A site built from helix ends and an exposed loop offers a binder an awkward mixture of charged side chains, small apolar patches and open backbone, and any polar group stripped of water needs a new partner. The target here is a HEPN domain-containing protein from a Candidatus Woesearchaeota archaeon, and the binder is a 125-residue nanobody. All structures are computed, and every statement about binding is a prediction drawn from a modelled interface rather than a measurement.

Target sequence: MKEEVRRWMKQAQEDYETAKFNFDGKKYKSAAFWCQQSAEKAFKALLIKKTNEFPRIHDLTKLAKLNGSPLRILELCAKVNPAYTASRYPDSPKKYTKKECGQIIKYCEEVLKWVKKKLNS

Starting nanobody: DVQLVESGGGLVQPGGSLRLSCAASGRTFSTRVMGWFRQAPGKAREFVVAIYTIGGTLDAVSLEGRFTISRDNAKNTVYLQINSLRPEDTAVYYCASRPPRRWLGGLEEGDFDYWGQGTLVTVSS

Computed backbone of the complex, before any changes:
Amino acid sequence: MKEEVRRWMKQAQEDYETAKFNFDGKKYKSAAFWCQQSAEKAFKALLIKKTNEFPRIHDLTKLAKLNGSPLRILELCAKVNPAYTASRYPDSPKKYTKKECGQIIKYCEEVLKWVKKKLNS
Amino acid sequence: DVQLVESGGGLVQPGGSLRLSCAASGRTFSTRVMGWFRQAPGKAREFVVAIYTIGGTLDAVSLEGRFTISRDNAKNTVYLQINSLRPEDTAVYYCASRPPRRWLGGLEEGDFDYWGQGTLVTVSS
């Protein structure tokens, strides 16, 4: 596996751990943001492995489609995707409850598992 | 400067298969991203599938994996295997080429700088 791919996937895992840390600290909007960042970096690692070109895409649905993701993964990405916009703009109306954020963490974990499997195939 | 010549088109029954070939000339074939596009009558030319210099592929999700690209760098040839053909696959199929890039660009018509003349695939209704 290319060293660049490993670095991107390592950062994806670190972002996931940051999301869990923020969740434990009751920072639910931030936790959801880091879930989106984690999934984004994981999909970018897979695209870099396939193409040797660096994607500058933040839209998780676009990244998942480019990677040929199955319907289940696309559905999870659609649920995680809004966290990028919601957390970067103070005027965003989206607020995250503990329950919603806990679900997003689980969705992110499932996405990461799928990407790791594809990276190893 | 790359010249691309497609072949293998023709009339086929629904459910059949075809293999298209794209013969490339030019000294940098192995260092280029190769792709297939198609244009149905009265429609815009659309992306089908691409193969990158390191062998990975990206395809249009709507094609359900029925289209497989491969390349043979020794023969300077790109192939498109089309399986389970449907009437809506009727189109002129074009081979196209672009250089590799640092940033992942779109797989849009304007991203490709060399094009073949096209080969017609007709799937009978």
């Amino acid at each position: 596996m290319k060293e660049e791919v490993r670095r991107w996937m390592k950062q994806a895992q670190e972002d996931y751990e940051t999301a869990k840390f923020n969740f434990d600290g009751k920072k639910y909007k931030s936790a959801a943001f880091w879930c989106q960042q984690s999934a984004e970096k994981a999909f970018k690692a897979l695209l870099i492995k396939k193409t040797n070109e660096f994607p500058r895409i933040h839209d998780l649905t676009k990244l998942a489609k480019l990677n040929g993701s199955p319907l289940r993964i696309l559905e999870l990405c659609a649920k995680v995707n809004p966290a990028y916009t919601a957390s970067r703009y103070p005027d965003s109306p989206k607020k995250y409850t503990k329950k919603e954020c806990g679900q997003i963490i689980k969705y992110c974990e499932e996405v990461l598992k799928w990407v790791k499997k594809k990276l190893n195939s | 400067d790359v010249q691309l010549v497609e072949s293998g088109g023709g009339l086929v029954q629904p459910g059949g298969s075809l293999r298209l070939s794209c013969a490339a000339s030019g000294r940098t074939f192995s260092t280029r991203v190769m792709g297939w596009f198609r244009q149905a009558p009265g429609k815009a030319r659309e992306f089908v599938v691409a193969i990158y210099t390191i062998g990975g592929t990206l395809d249009a999700v709507s094609l359900e994996g029925r289209f497989t690209i491969s390349r043979d760098n020794a023969k300077n040839t790109v192939y498109l295997q089309i399986n389970s053909l449907r009437p809506e696959d009727t189109a002129v199929y074009y081979c196209a080429s672009r250089p590799p890039r640092r940033w992942l660009g779109g797989l849009e018509e304007g991203d490709f700088d060399y094009w073949g003349q096209g080969t017609l695939v007709t799937v009978s209704s």

Numbering is sequential along each chain and follows no antibody scheme. Initially, the binder's CDR2 lies against target Lys50 through Glu53, while CDR3 follows the target from Thr51 to Arg56. Each mutant is made from the current lead, the best design so far.

The first mutant combines binder Gly56 to Asp with Arg98 to Ser. Gly56, in CDR2, shares a main-chain hydrogen bond with target Lys50, and Arg98, in CDR3, forms a salt bridge with target Glu53. In this binder, the pair sharply reduces predicted binding. No reliable pose emerges. Serine cannot keep the salt bridge and aspartate may disturb CDR2, but this mutant does not separate the two effects.

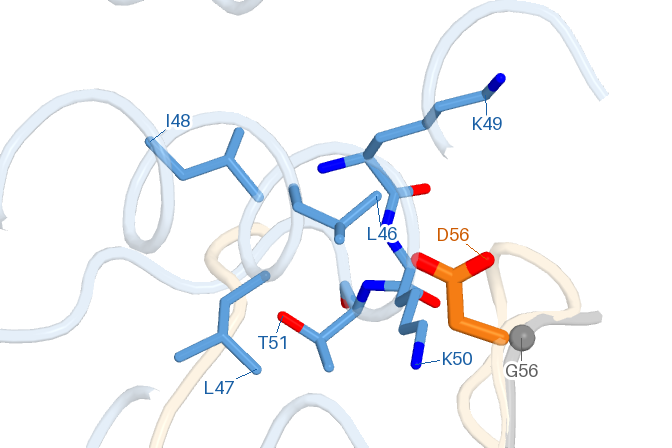
Gly56 to Asp is overlaid on the earlier pose near target Leu46 through Thr51, with the old residue gray, the new one orange and target residues blue. Dashes in these pictures mark polar contacts in a single prediction; only those that persist from model to model count as bonds in the text.

Binder Tyr52 to Ala, Gly56 to Ala and Leu104 to Phe come together. Tyr52, in CDR2, rests on target Thr51 and Glu53, and Gly56 bonds to target Lys50. Leu104, in CDR3, contacts target Thr51, Glu53 and Pro55 and pairs with the backbone of target Phe54. Per the model, these mutations probably impair recognition of the target. The binder cannot be placed with confidence, and lost aromatic packing at position 52 is only one possible cause.

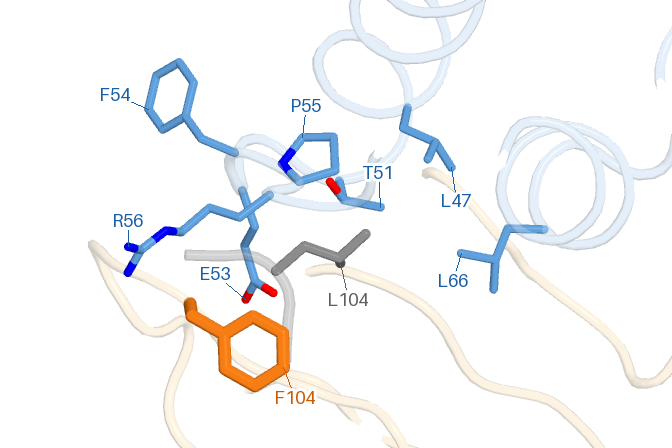
Leu104 to Phe is overlaid on the earlier pose near target Thr51, Glu53, Phe54 and Pro55.

Binder Arg101 to Lys and Trp103 to Val alter CDR3, where the Arg101 backbone bonds to target Glu53 and Trp103 lies against target Phe54 and Arg56. Compared with the current lead, this mutant shows essentially no change in predicted affinity, and it is not kept. Lys101 retains the hydrogen bond, as expected of a main-chain contact, and Val103 still meets target Arg56, though not Phe54. The large indole appears dispensable here.

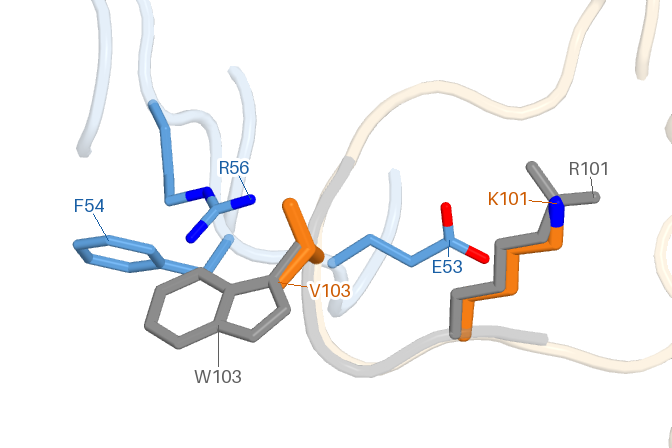
Trp103 to Val and Arg101 to Lys are shown with target Glu53, Phe54 and Arg56.

Binder Leu104 to Gly removes the side chain that touches target Thr51, Glu53 and Pro55. With this mutation alone, the binder's hold is expected to loosen greatly. The model finds no dependable pose. Glycine probably leaves the apolar patch uncovered and makes the loop more costly to order.

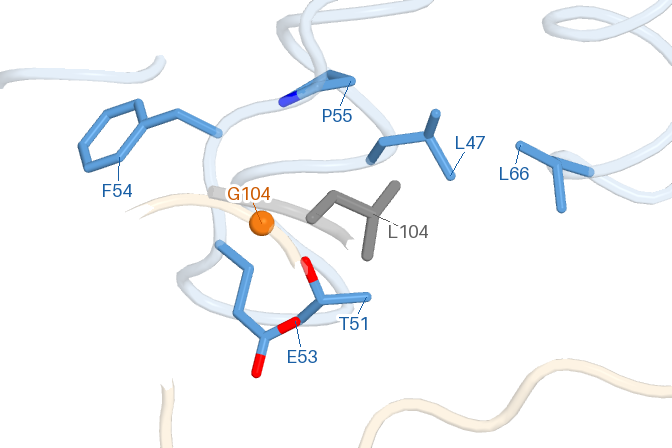
Leu104 to Gly is overlaid on the earlier pose near target Thr51, Glu53, Phe54 and Pro55.

Binder Gly56 to Asp is tried singly, at the residue paired with the backbone of target Lys50. This mutant is predicted to bind far less tightly than the current lead. Its placement is uncertain, but the mutation is evidently damaging even with Arg98 intact. The close backbone approach may leave little room for a carboxylate, or the turn may need glycine's conformational freedom.

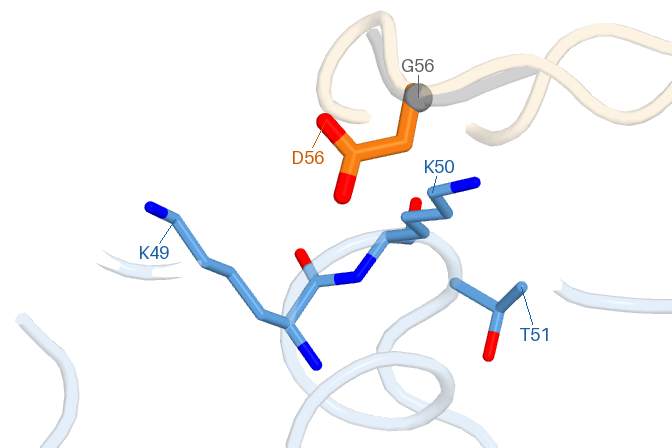
Gly56 to Asp is overlaid on the earlier pose beside target Lys49, Lys50 and Thr51.

Binder Tyr52 to Phe removes the hydroxyl from the ring resting on target Thr51 and Glu53. In this binder, the mutation boosts predicted binding, and the mutant becomes the current lead. Phe52 touches the same residues, so the contacts do not explain the gain. One possibility is that the hydroxyl pays a desolvation cost without finding a good partner.

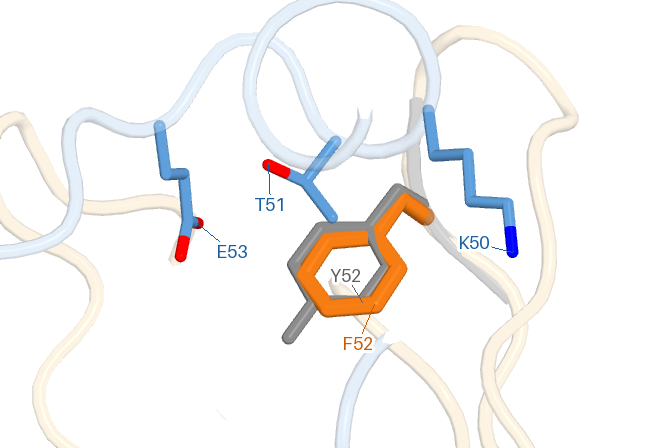
Tyr52 to Phe is shown with target Lys50, Thr51 and Glu53.

Binder Arg98 to Trp, Arg102 to Lys and Leu107 to Tyr all fall in CDR3. Arg98 pairs with the charge of target Glu53, Arg102 shares a main-chain hydrogen bond with target Phe54, and Leu107 has no consistent contact. Per the model, the combination probably impairs recognition severely. No pose is well supported. Loss of the salt bridge is a plausible cause, although the other mutations may contribute.

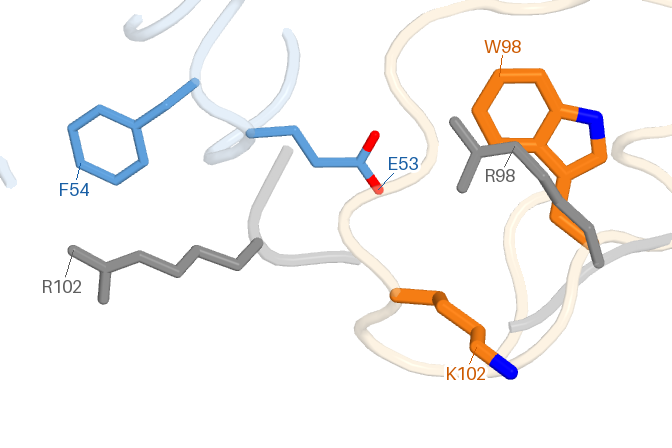
Arg102 to Lys and Arg98 to Trp are overlaid on the earlier pose near target Glu53 and Phe54.

Binder Ile54 to Tyr, Thr57 to Asp and Arg102 to Asp span both loops. In CDR2, Ile54 covers target Lys50, Thr51 and Asn52, and Thr57 grazes target Lys50, while Arg102 in CDR3 pairs with the backbone of target Phe54. Compared with the current lead, the mutant shows a large loss of computed affinity. Its contacts cannot be assigned. Added bulk may crowd CDR2, or added negative charge may repel the target's glutamates.

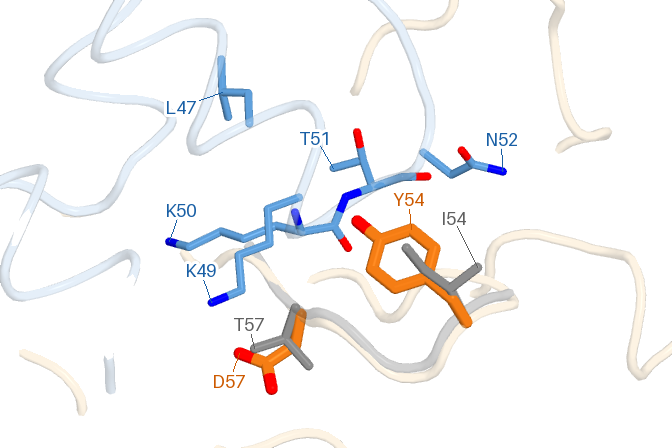
Ile54 to Tyr and Thr57 to Asp are overlaid on the earlier pose near target Lys50, Thr51 and Asn52.

Binder Phe52 to Leu and Arg102 to Lys replace the ring on target Thr51 and Glu53 and a backbone partner of target Phe54. With both present, the binder's hold is expected to loosen markedly. No convincing complex forms in the model. Both mutations look conservative, but each removes a flat group whose shape may matter.

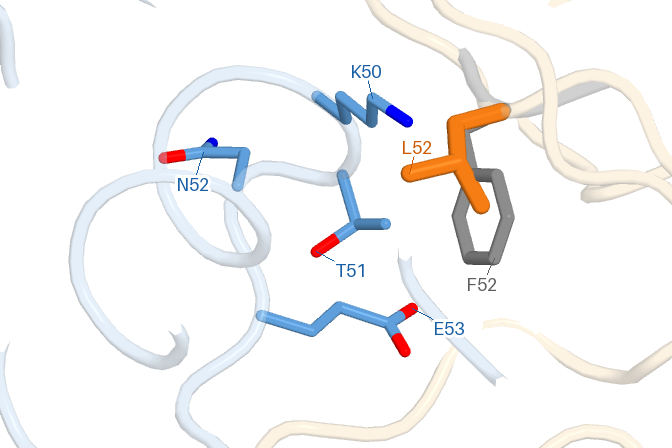
Phe52 to Leu is overlaid on the earlier pose near target Lys50 through Glu53.

Binder Ile54 to Asn is combined with Pro100 to Ser and Phe112 to Met in CDR3. Ile54 lies on target Lys50 through Asn52, Pro100 brushes target Glu53, and Phe112 makes no lasting contact. This mutant is predicted to bind about as tightly as the current lead, which stays. Binder Asn54 touches target Asn52 and bonds to the backbone of target Lys49. Binder Leu104 trades target Leu47 for Thr51, and the binder's Gly105 backbone bonds to target Glu53, while Ser100 and Met112 remain peripheral. New hydrogen bonds may offset the lost packing.

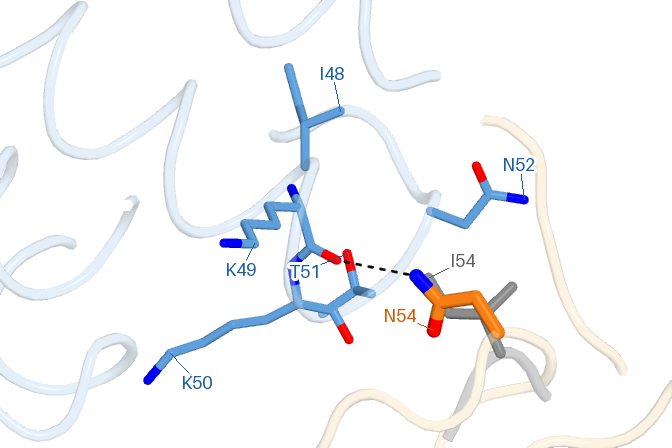
Ile54 to Asn is shown with target Ile48 through Asn52.

Binder Phe52 to Asn puts a small amide in place of the ring against target Thr51 and Glu53. In this binder, the mutation greatly reduces predicted binding. The pose is unresolved. Asparagine is probably too small and polar to replace the aromatic face.

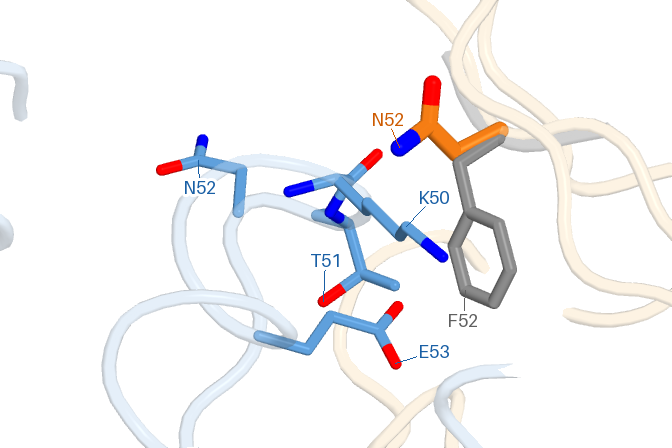
Phe52 to Asn is overlaid on the earlier pose near target Lys50 through Glu53.

Binder Pro100 to Ser alone changes a residue in only glancing contact with target Glu53. Per the model, it probably leaves recognition intact, and the current lead is unchanged. Ser100 makes the same marginal contact, suggesting that the loop does not depend on proline's rigidity.

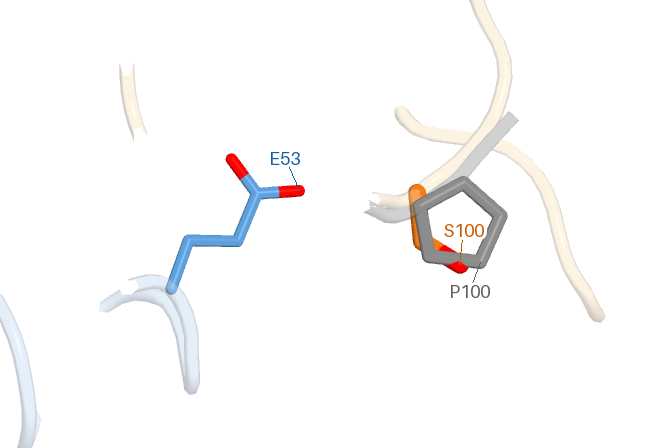
Pro100 to Ser is shown beside target Glu53.

Binder Phe52 to Leu, again at the contact with target Thr51 and Glu53, is now tried by itself. Compared with the current lead, the mutant shows a steep loss of predicted affinity. It has no trustworthy pose. This mutation could alone account for the earlier result with Arg102 to Lys, and it suggests that position 52 needs a flat ring as well as hydrophobicity.

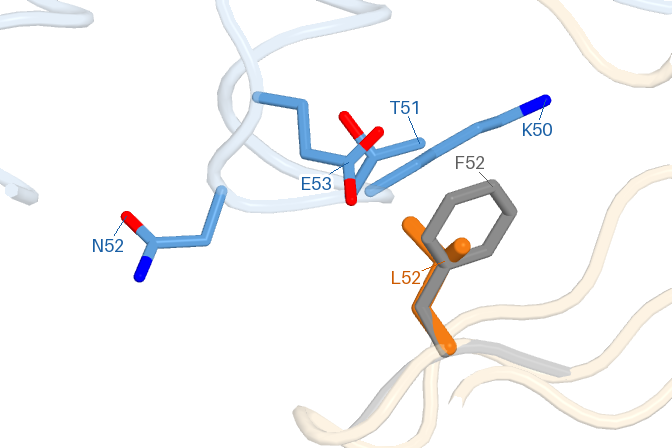
Phe52 to Leu is overlaid on the earlier pose beside target Thr51, Asn52 and Glu53.

Binder Trp103 to Ile, Leu104 to Gly and Gly106 to Phe redistribute bulk along CDR3. Trp103 contacts target Phe54 and Arg56. Leu104 now lies on target Leu47, Glu53 and Pro55 and pairs with the backbone of target Phe54, while Gly106 has no stable contact. With all three mutations present, the binder's hold is expected to tighten, and this mutant becomes the current lead.

Ile103 keeps both of tryptophan's partners, Gly104 only skims the target loop, and Phe106 settles against target Glu53, Phe54, Pro55 and Leu66. Binder Arg102 gains a salt bridge with target Glu4 and hydrogen bonds with target Asn52. The new ring plausibly takes over the patch that leucine vacates, which would explain why Gly104 is tolerated here but not alone. No single mutation can be credited with the gain.

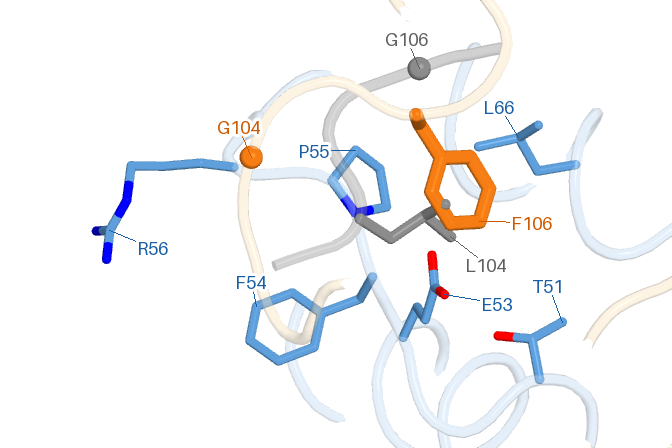
Leu104 to Gly and Gly106 to Phe are shown near target Glu53, Phe54, Pro55 and Leu66, with the old binder overlaid on the new pose.

Binder Pro100 to Ser returns alongside Ile103 to Met. Pro100 grazes target Glu53, and Ile103 rests on target Phe54 and Arg56. This mutant is predicted to bind more tightly than the current lead and replaces it. Both positions keep their contacts, and binder Gly104 gains a main-chain hydrogen bond with target Arg56. Flexible, unbranched methionine may let the backbones approach more closely. Serine's earlier neutrality fits that reading, but comes from a different CDR3.

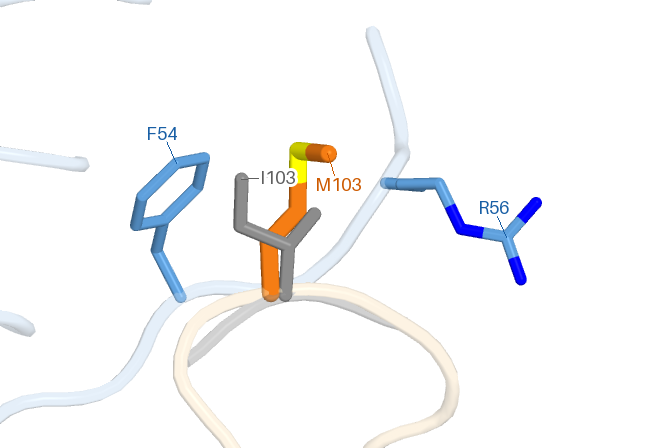
Ile103 to Met is shown with target Phe54 and Arg56.

Binder Ser100 to Asp places a carboxylate at a position lightly touching target Glu53. In this binder, the mutation strongly reduces predicted binding, and it is not kept. The nanobody adopts a different pose, in which Asp100 forms a salt bridge with target Lys79 but sits near the like charge of target Glu75. Since proline and serine are both tolerated, repulsion from target Glu53 may be what disfavors the earlier pose.

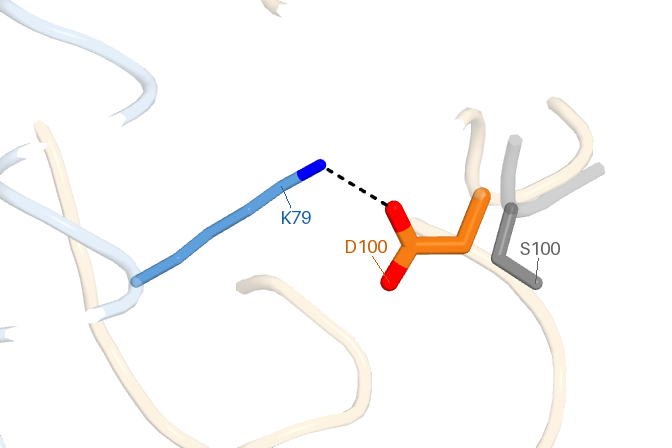
Ser100 to Asp is shown near target Lys79, with the old binder overlaid on the new pose.

The best design overall carries Tyr52 to Phe, Pro100 to Ser, Trp103 to Met, Leu104 to Gly and Gly106 to Phe. Its interface is modelled with confidence, and its predicted binding is far better than that of the starting nanobody.

Final sequence: DVQLVESGGGLVQPGGSLRLSCAASGRTFSTRVMGWFRQAPGKAREFVVAIFTIGGTLDAVSLEGRFTISRDNAKNTVYLQINSLRPEDTAVYYCASRPSRRMGGFLEEGDFDYWGQGTLVTVSS

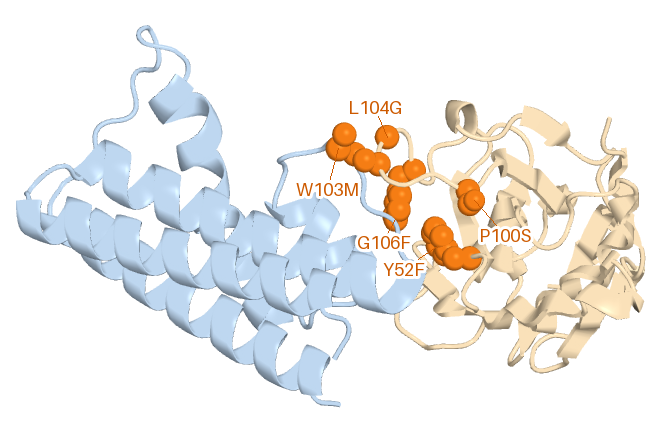
The whole final complex is shown with the target pale blue, the binder pale orange and the side chains that differ from the start as orange spheres.

The predictions favor a binder that pairs with the target's exposed backbone and surrounds those bonds with apolar packing. In CDR2, this means phenylalanine at position 52 against target Thr51 and Glu53, with binder Ile54, Thr57 and Leu58 gathered around target Lys50. In CDR3, the main chain of residues 101, 102 and 104 bonds to target Glu53, Phe54 and Arg56, while binder Arg98 and Arg102 supply positive charge to target Glu53 and Glu4, respectively. Position 103 accepts several hydrophobic side chains, with methionine in the best combination. The patch around target Pro55 calls for a large apolar group, either binder Leu104 or, in the preferred arrangement, Phe106 accompanied by Gly104.

The predictions disfavor a nonaromatic residue at binder position 52, aspartate at 56 or 100, and removal of Leu104 without replacement packing. They also caution against replacing Arg98, although that evidence comes only from combined mutations.